Designing a minibinder against a WD40 repeat protein from Oscillatoriales

The chemical problem at this site is to cover a largely hydrophobic helical surface while accommodating the acidic residues around it and the strands alongside. The target is a WD40 repeat domain-containing protein from Oscillatoriales, and the binder is a 65-residue minibinder that meets it with two helices. All structures and binding outcomes here are computed predictions, not measurements.

Target sequence: MQTIEAHSGWVLSVSFSPNGKSLASGGEDSTVKLWNLETTEAQILNGHLDIVISVSFSPDGKILASASNDRTVKLWKVADGTLLQTLEGHSGWVNSISFSPDGKTLASASEDNTLKLWNLDLDLDDLIRLGCDWLTNYLATHPEEEEIRKICQHG

Starting binder: QPKTLAELLKELANILKELFEFREKEEEAEEEGEEDEELEKEFSKLRSRFNITTQEIEEAEKANQ

Computed backbone of the complex, before any changes:
């Protein structure tokens, strides 16, 4: 049995990396930590403004997600601990997160009574295409939006 | 106060303009051989705004039904 003194305050979530060599933890001290299980050394991931309730690795182990009472989900690059993205949109504490098996979707559950599905695989061209699809009827009734219409016809 | 559907659609149109402008910035950085952390952060913010705005549009359309 091995005991790790992980956080100042409650440790609220743990998750193993898919290869079993790393562990992530989230705590009441608003930090996320990435542990090397051989050395028990941790990389500290700062950025959340409140309690980190849930952590989860992507299926390929390259991304770590964290959910917080600051109403955000943050995505971290496991290799170097850099913050990749902050997912904003929940109006309440984010209590739980889960990756889809292919790693392309993240689900988040919140005290705002919603579950949100985040597409993590959408690149720039995908966003432009989807946005143009959303705006089809808008563009048809707003001839003054010439710039947007040109973007959607060519892009 | 909740935004109207018309306001949300205009907001999405503006996000599209920013996404297209971002494409040009990314192409210029690639030609100069630069990969930079600031561009990745900018794209992440645009993606988040897109997701929030489209979800609000979806909610507003349901309210109109």
């Amino acid at each position: 049995m091995q005991t790790i003194e992980a956080h100042s305050g409650w440790v609220l979530s743990v998750s193993f990396s898919p290869n079993g060599k790393s562990l992530a933890s989230g705590g009441e001290d608003s930090t996320v930590k990435l542990w090397n299980l051989e050395t028990t050394e941790a990389q500290i991931l700062n950025g959340h403004l409140d309690i980190v309730i849930s952590v989860s690795f992507s299926p390929d182990g390259k991304i770590l997600a964290s959910a917080s009472n600051d109403r955000t989900v943050k995505l971290w690059k496991v290799a170097d601990g850099t913050l990749l993205q902050t997912l904003e949109g929940h109006s309440g504490w984010v209590n739980s997160i889960s990756f889809s098996p292919d790693g392309k979707t993240l689900a988040s559950a919140s005290e705002d009574n919603t579950l949100k599905l985040w597409n993590l695989d959408l690149d720039l061209d995908d966003l432009i295409r989807l946005g143009c699809d959303w705006l089809t009827n808008y563009l048809a009734t707003h001839p003054e939006e010439e710039e947007i219409r040109k973007i959607c016809q060519h892009g | 106060q909740p935004k109207t559907l018309a306001e949300l659609l205009k907001e999405l149109a503006n996000i599209l303009k920013e996404l297209f402008e971002f494409r040009e910035k990314e192409e210029e950085a690639e030609e100069e051989g630069e990969e930079d952390e600031e561009l990745e952060k900018e794209f992440s913010k645009l993606r988040s705004r897109f997701n929030i705005t489209t979800q609000e549009i979806e909610e507003a359309e349901k309210a109109n039904q």

Binder helix 1 lies along the target's helices, from L124 to I151, while helix 2 bridges L127 and W134 to the strand residues Q85 and W118. Every residue cited from 63 upward is the target's, and lower numbers are the binder's. Each candidate is built on the running best, and its swaps are dropped unless described as kept.

1. L12W, K17Q and E26S. Binder L12 rests on target W134 and L135, K17 pairs with E145, and E26 grazes L124. With these swaps in place, predicted binding is far weaker than for the starting design. W12 hydrogen-bonds to the G131 backbone but leaves L135, Q17 loses the salt bridge, and S26 makes no lasting contact. Crowding and the lost charge pair may both contribute.

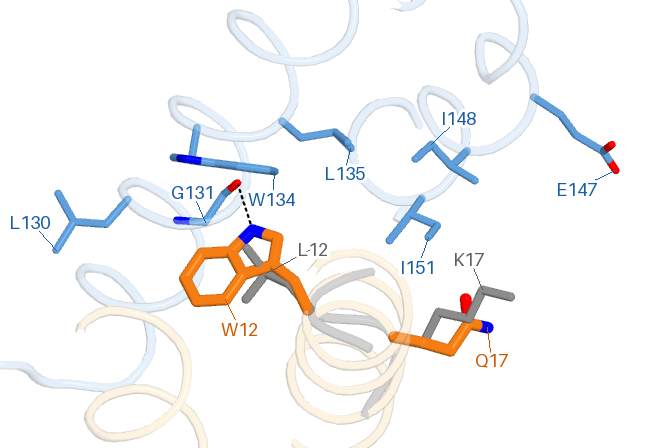
L12W and K17Q near target G131, W134, L135 and I151, with old side chains gray, new ones orange and target residues blue. Throughout, dashed lines are the polar contacts of just the one model drawn; the text goes by what most predictions agree on, which may be fewer bonds.

2. L9F replaces a leucine lying against target L135 and Y138. According to the structural model, the swap leaves binding essentially unaffected. F9 keeps Y138 and exchanges L135 for W134, apparently an even trade.

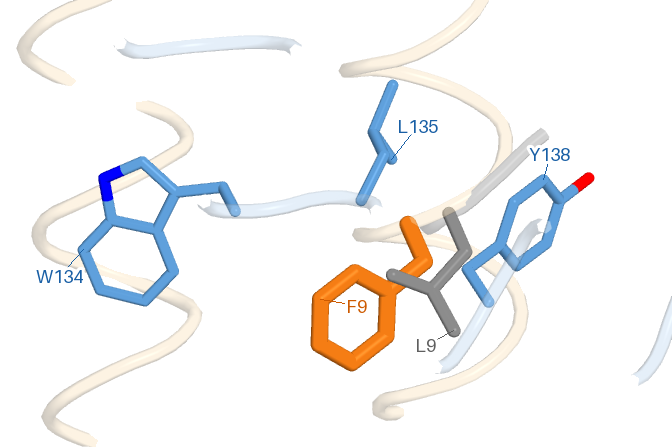
L9F beside target W134, L135 and Y138.

3. L16F, F43G and S44R. Binder L16 sits among I128, G131, C132 and L135, F43 covers D123, L124 and L127, and S44 touches Q85. The model suggests that affinity ends up lower than before. F16 reaches further, to I148, I151 and C152, and R44 hydrogen-bonds to the L84 backbone, but G43 loses its hold. Removing that ring, or loosening the helix with glycine, may outweigh the gains.

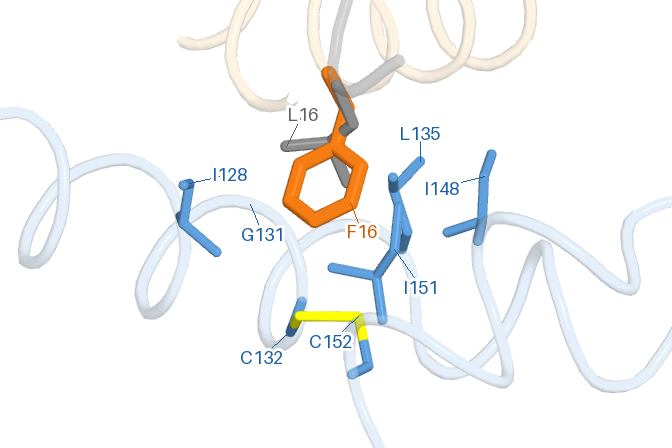
L16F among target I128, C132, L135, I148 and I151.

4. S44Y, K45R and N51L. Binder S44 touches Q85, K45 has no regular partner, and N51 lies on W118. Relative to the running best, the trio is predicted to favor complex formation, and it is kept. Y44 spans L84 and Q85, L51 stays on W118, and R45 remains free. More nonpolar cover over the strands is a plausible reason, though no single swap can take the credit.

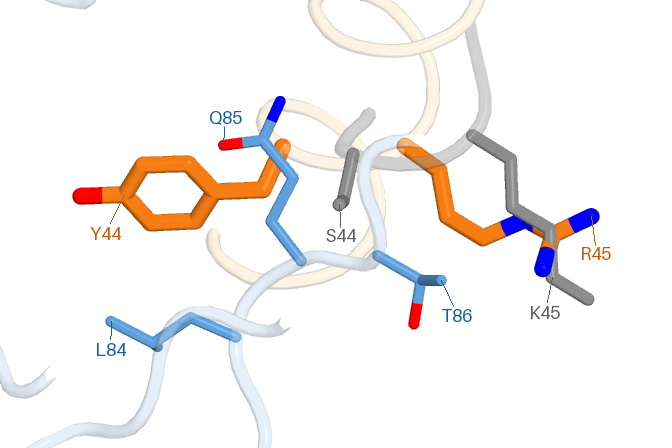
S44Y and K45R with target L84, Q85 and T86.

5. L9F, L16V and Q55L. In the running best, L9 touches target Y138, L16 touches I128 and C132, and Q55 touches W118. The computed outcome is a complex of about the same stability. F9 adds W134, V16 shifts to G131, L135 and I148, and L55 adds G89 and K116. The packing seems rearranged without net benefit.

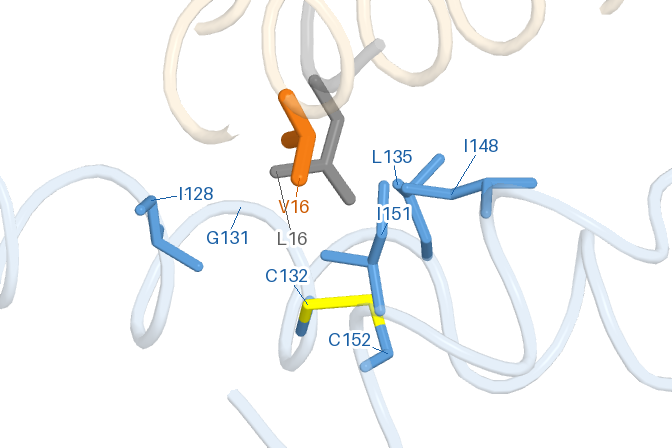
L16V among target I128, G131, C132, L135 and I148.

6. L16V alone shortens the side chain facing target I128 and C132. With it in place, modelled binding is about the same as for the running best. V16 meets G131 and I148, while binder A13 gains L135 and K17 gains I151, so neighbors may compensate for the lost volume.

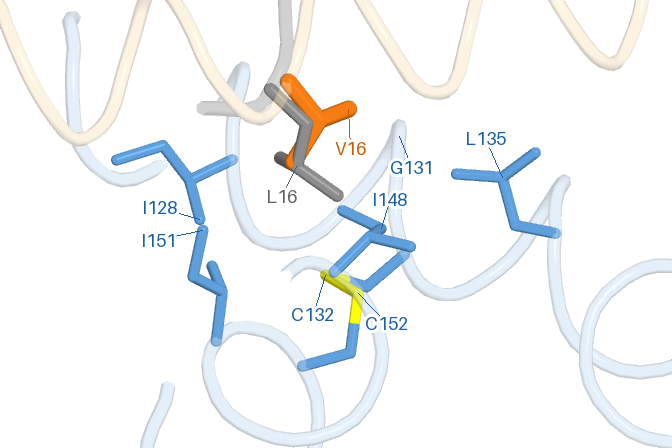
L16V with target I128, G131, C132 and I148.

7. F20H, F43D and F50N. Binder F20 rests on I151, F43 on D123, L124 and L127, and F50 on L127, L130 and G131. According to the model, these swaps sharply decrease binding. H20 keeps I151, but D43 and N50 only brush the leucines, and binder L19 loses L124 and L127. Polar groups probably suit this greasy patch poorly, particularly an acid near D123.

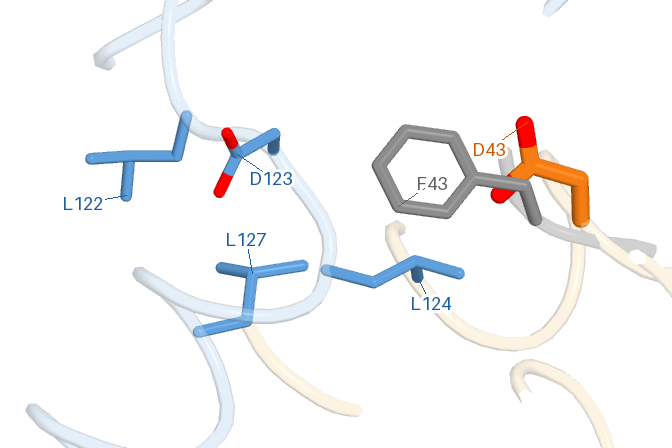
F43D beside target D123, L124 and L127.

8. R47W, F50W and T54Y. Binder R47 hydrogen-bonds to Q85 and the L120 backbone, F50 covers L127, L130 and G131, and T54 touches W134. The model suggests that these larger rings leave affinity lower than before. W50 and Y54 gain hydrogen bonds to the L127 backbone and W134, respectively, but W47 loses the arginine's, and binder L12 leaves W134. Lost polar anchoring or excess bulk could be responsible.

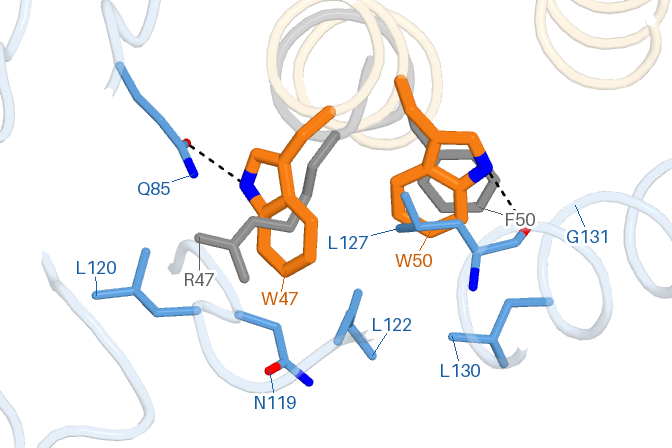
R47W and F50W with target Q85, L120, L127 and L130.

9. F20L, Y44W and F50L. Binder F20 contacts I151, Y44 contacts L84 and Q85, and F50 contacts L127, L130 and G131. Relative to the running best, predicted complex formation seems unaffected. L20 retains I151, W44 extends to target I63 and L75, and L50 holds L127 and L130. Each swap may be tolerated, or gains may offset losses.

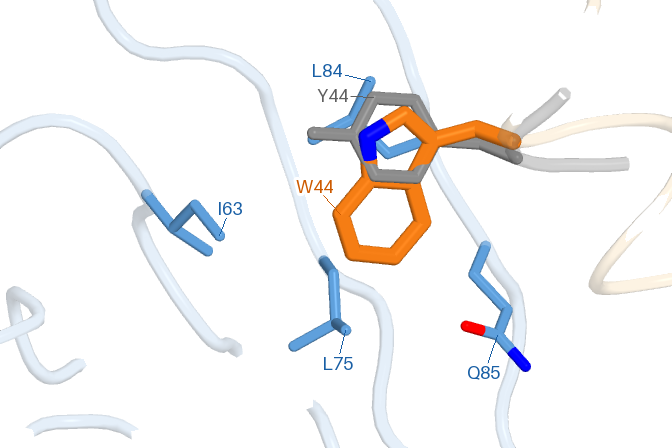
Y44W with target I63, L75, L84 and Q85.

10. E26A trims a glutamate that only skims target L124. The predicted outcome is an essentially unchanged complex. A26 has no persistent partner, suggesting that the glutamate contributes little.

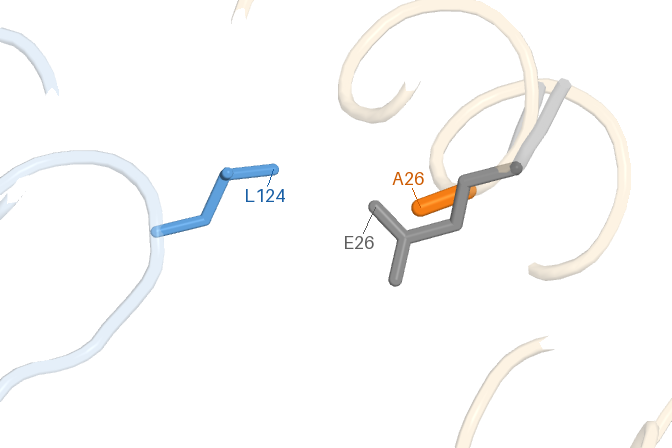
E26A near target L124.

11. L9F, F22H and R49E. Binder L9 touches Y138, F22 touches L124, and R49 has no stable contact. With these in place, expected binding is about the same as for the running best. F9 adds W134, H22 keeps L124, and E49 stays unengaged, which may explain why the added polarity and charge reversal are tolerated.

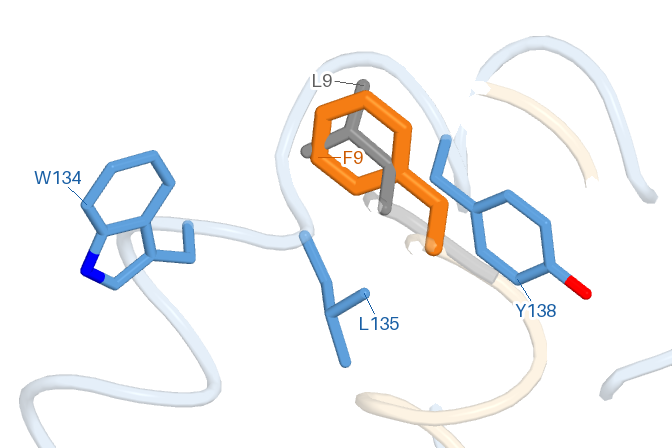
L9F with target W134, L135 and Y138.

12. F50I replaces the ring lying across target L127, L130 and G131. According to the structural model, this decreases binding. I50 retains only L127. Since leucine also reaches L130 in candidate 9, the likely trouble is isoleucine's branched shape and limited reach, more than the absence of a ring.

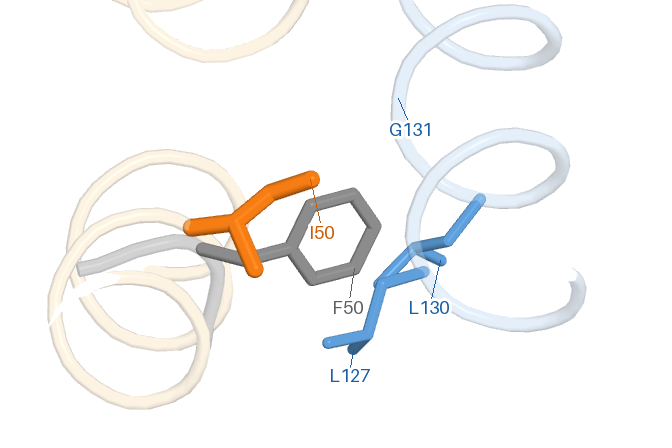
F50I beside target L127, L130 and G131.

13. L9F, L16V and S48G. Binder L9 touches Y138, L16 touches I128 and C132, and S48 contacts Q85 and hydrogen-bonds to the T86 backbone. The model suggests higher affinity than before, and all three swaps are kept. F9 adds W134, V16 meets G131, L135 and I148, and G48 just brushes Q85 and L87. The earlier neutral results with L9F and L16V point toward glycine, perhaps letting the helix settle, but it is not tested alone and its contacts do not explain the gain.

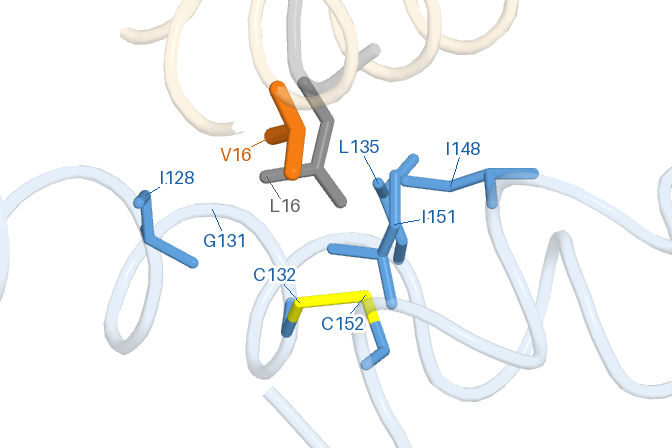
L16V with target G131, L135, I148 and I151.

14. L19T places a smaller, more polar residue where leucine meets target L124, L127 and I128. Relative to the running best, it seems to favor complex formation in the model, and it is kept. T19 holds the same partners, while binder V16 and F20 gain I128 and F50 gains L122. A shorter side chain may let its neighbors seat more closely.

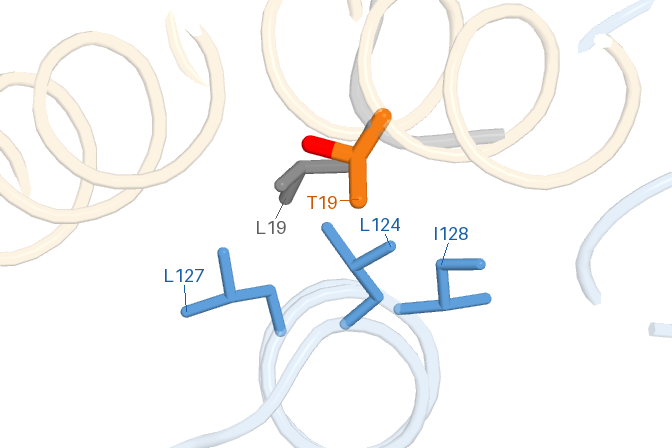
L19T among target L124, L127 and I128.

15. F9M replaces a ring that now rests on target L135 and Y138. The computed outcome leaves the complex about as stable as before. M9 keeps both partners, so a flexible hydrophobic chain apparently serves equally well.

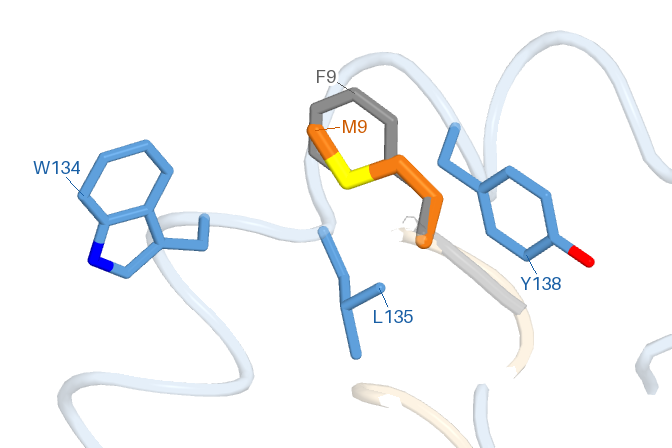
F9M beside target W134, L135 and Y138.

16. E26H, Y44P and I52L. Binder E26 grazes L124, Y44 covers L84 and Q85 with a backbone hydrogen bond to the latter, and I52 touches E88. With these in place, predicted binding is far weaker than for the running best. P44 keeps that bond but loses L84, H26 is unengaged, and L52 retains E88. Binder Q55 also loses W118 and its hydrogen bond to K116. Proline distorting helix 2 is a likely, though unisolated, cause.

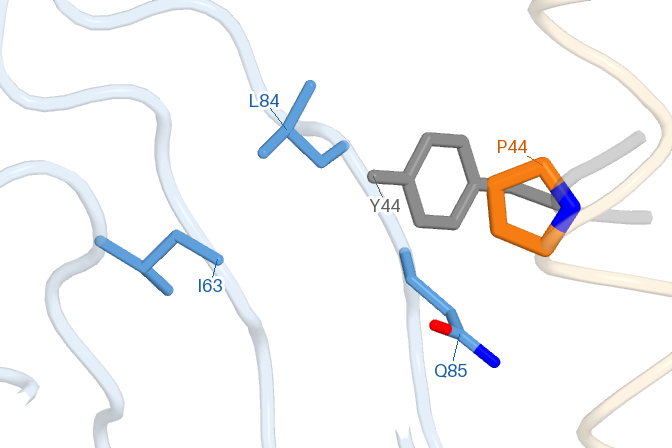
Y44P with target I63, L84 and Q85.

17. F22L, E26M and Q55M. Binder F22 contacts L124, E26 skims it, and Q55 hydrogen-bonds to K116 and the L117 backbone. According to the model, binding is essentially unaffected. L22 and M26 both meet L124, while M55 lies against G89, K116 and W118. Added packing may balance the lost hydrogen bonds.

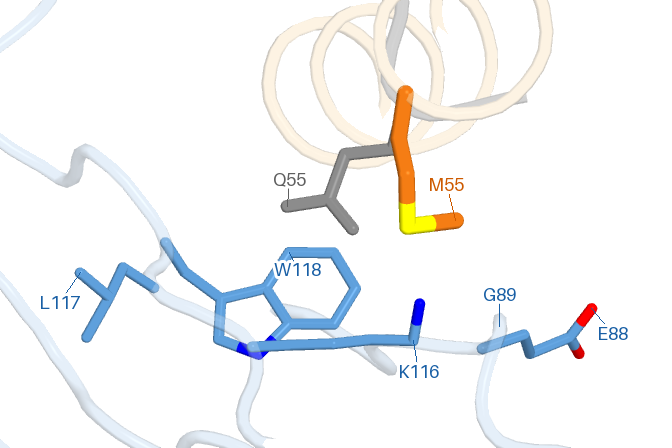
Q55M with target G89, K116, L117 and W118.

18. A13L enlarges an alanine touching target L135. The model suggests that affinity stays where it was. L13 adds E145 and I148, and binder K17 trades I151 for a salt bridge with E147. There appears to be room here, but little reward for filling it.

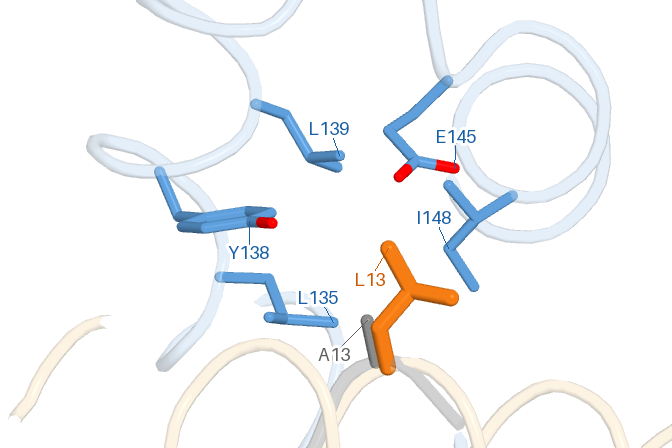
A13L near target L135, E145 and I148.

The best design overall is candidate 14, which carries L9F, L16V, L19T, S44Y, K45R, S48G and N51L. It is predicted to bind far better than the starting design, with a confidently modelled interface.

Final binder: QPKTLAELFKELANIVKETFEFREKEEEAEEEGEEDEELEKEFYRLRGRFLITTQEIEEAEKANQ

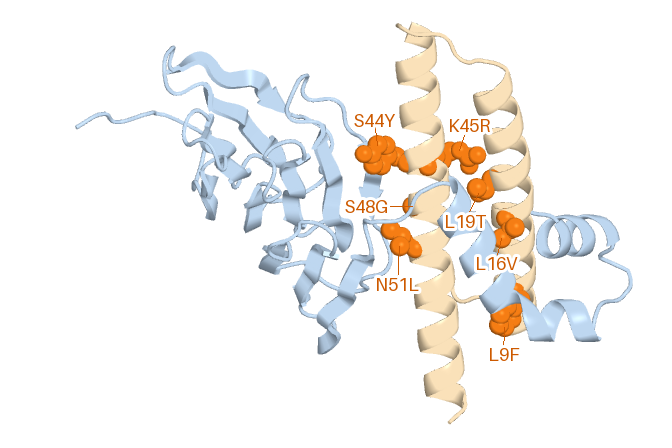
The final complex, with the target pale blue, the binder pale orange and side chains that differ from the start as orange spheres.

The predictions favor a mostly hydrophobic face of carefully limited bulk. On binder helix 1, L12, V16 and F20 cover the target's helices around I128, L135 and I151, and compact threonine is preferred to leucine at 19. Position 9 accepts leucine, phenylalanine or methionine, and positions 13, 22 and 26 also allow some variety.

On helix 2, they favor F43 and F50 over the target's leucine patch, with R47 hydrogen-bonding nearby. Toward the strands, they favor an aromatic residue at 44, glycine at 48 and leucine at 51, each supported only in combination. The clearest single swap to avoid is isoleucine at 50. The grouped swaps also argue against stripping the rings at 43 and 50 for tiny or polar residues, putting proline at 44, or crowding 12, 47, 50 and 54 with larger aromatics.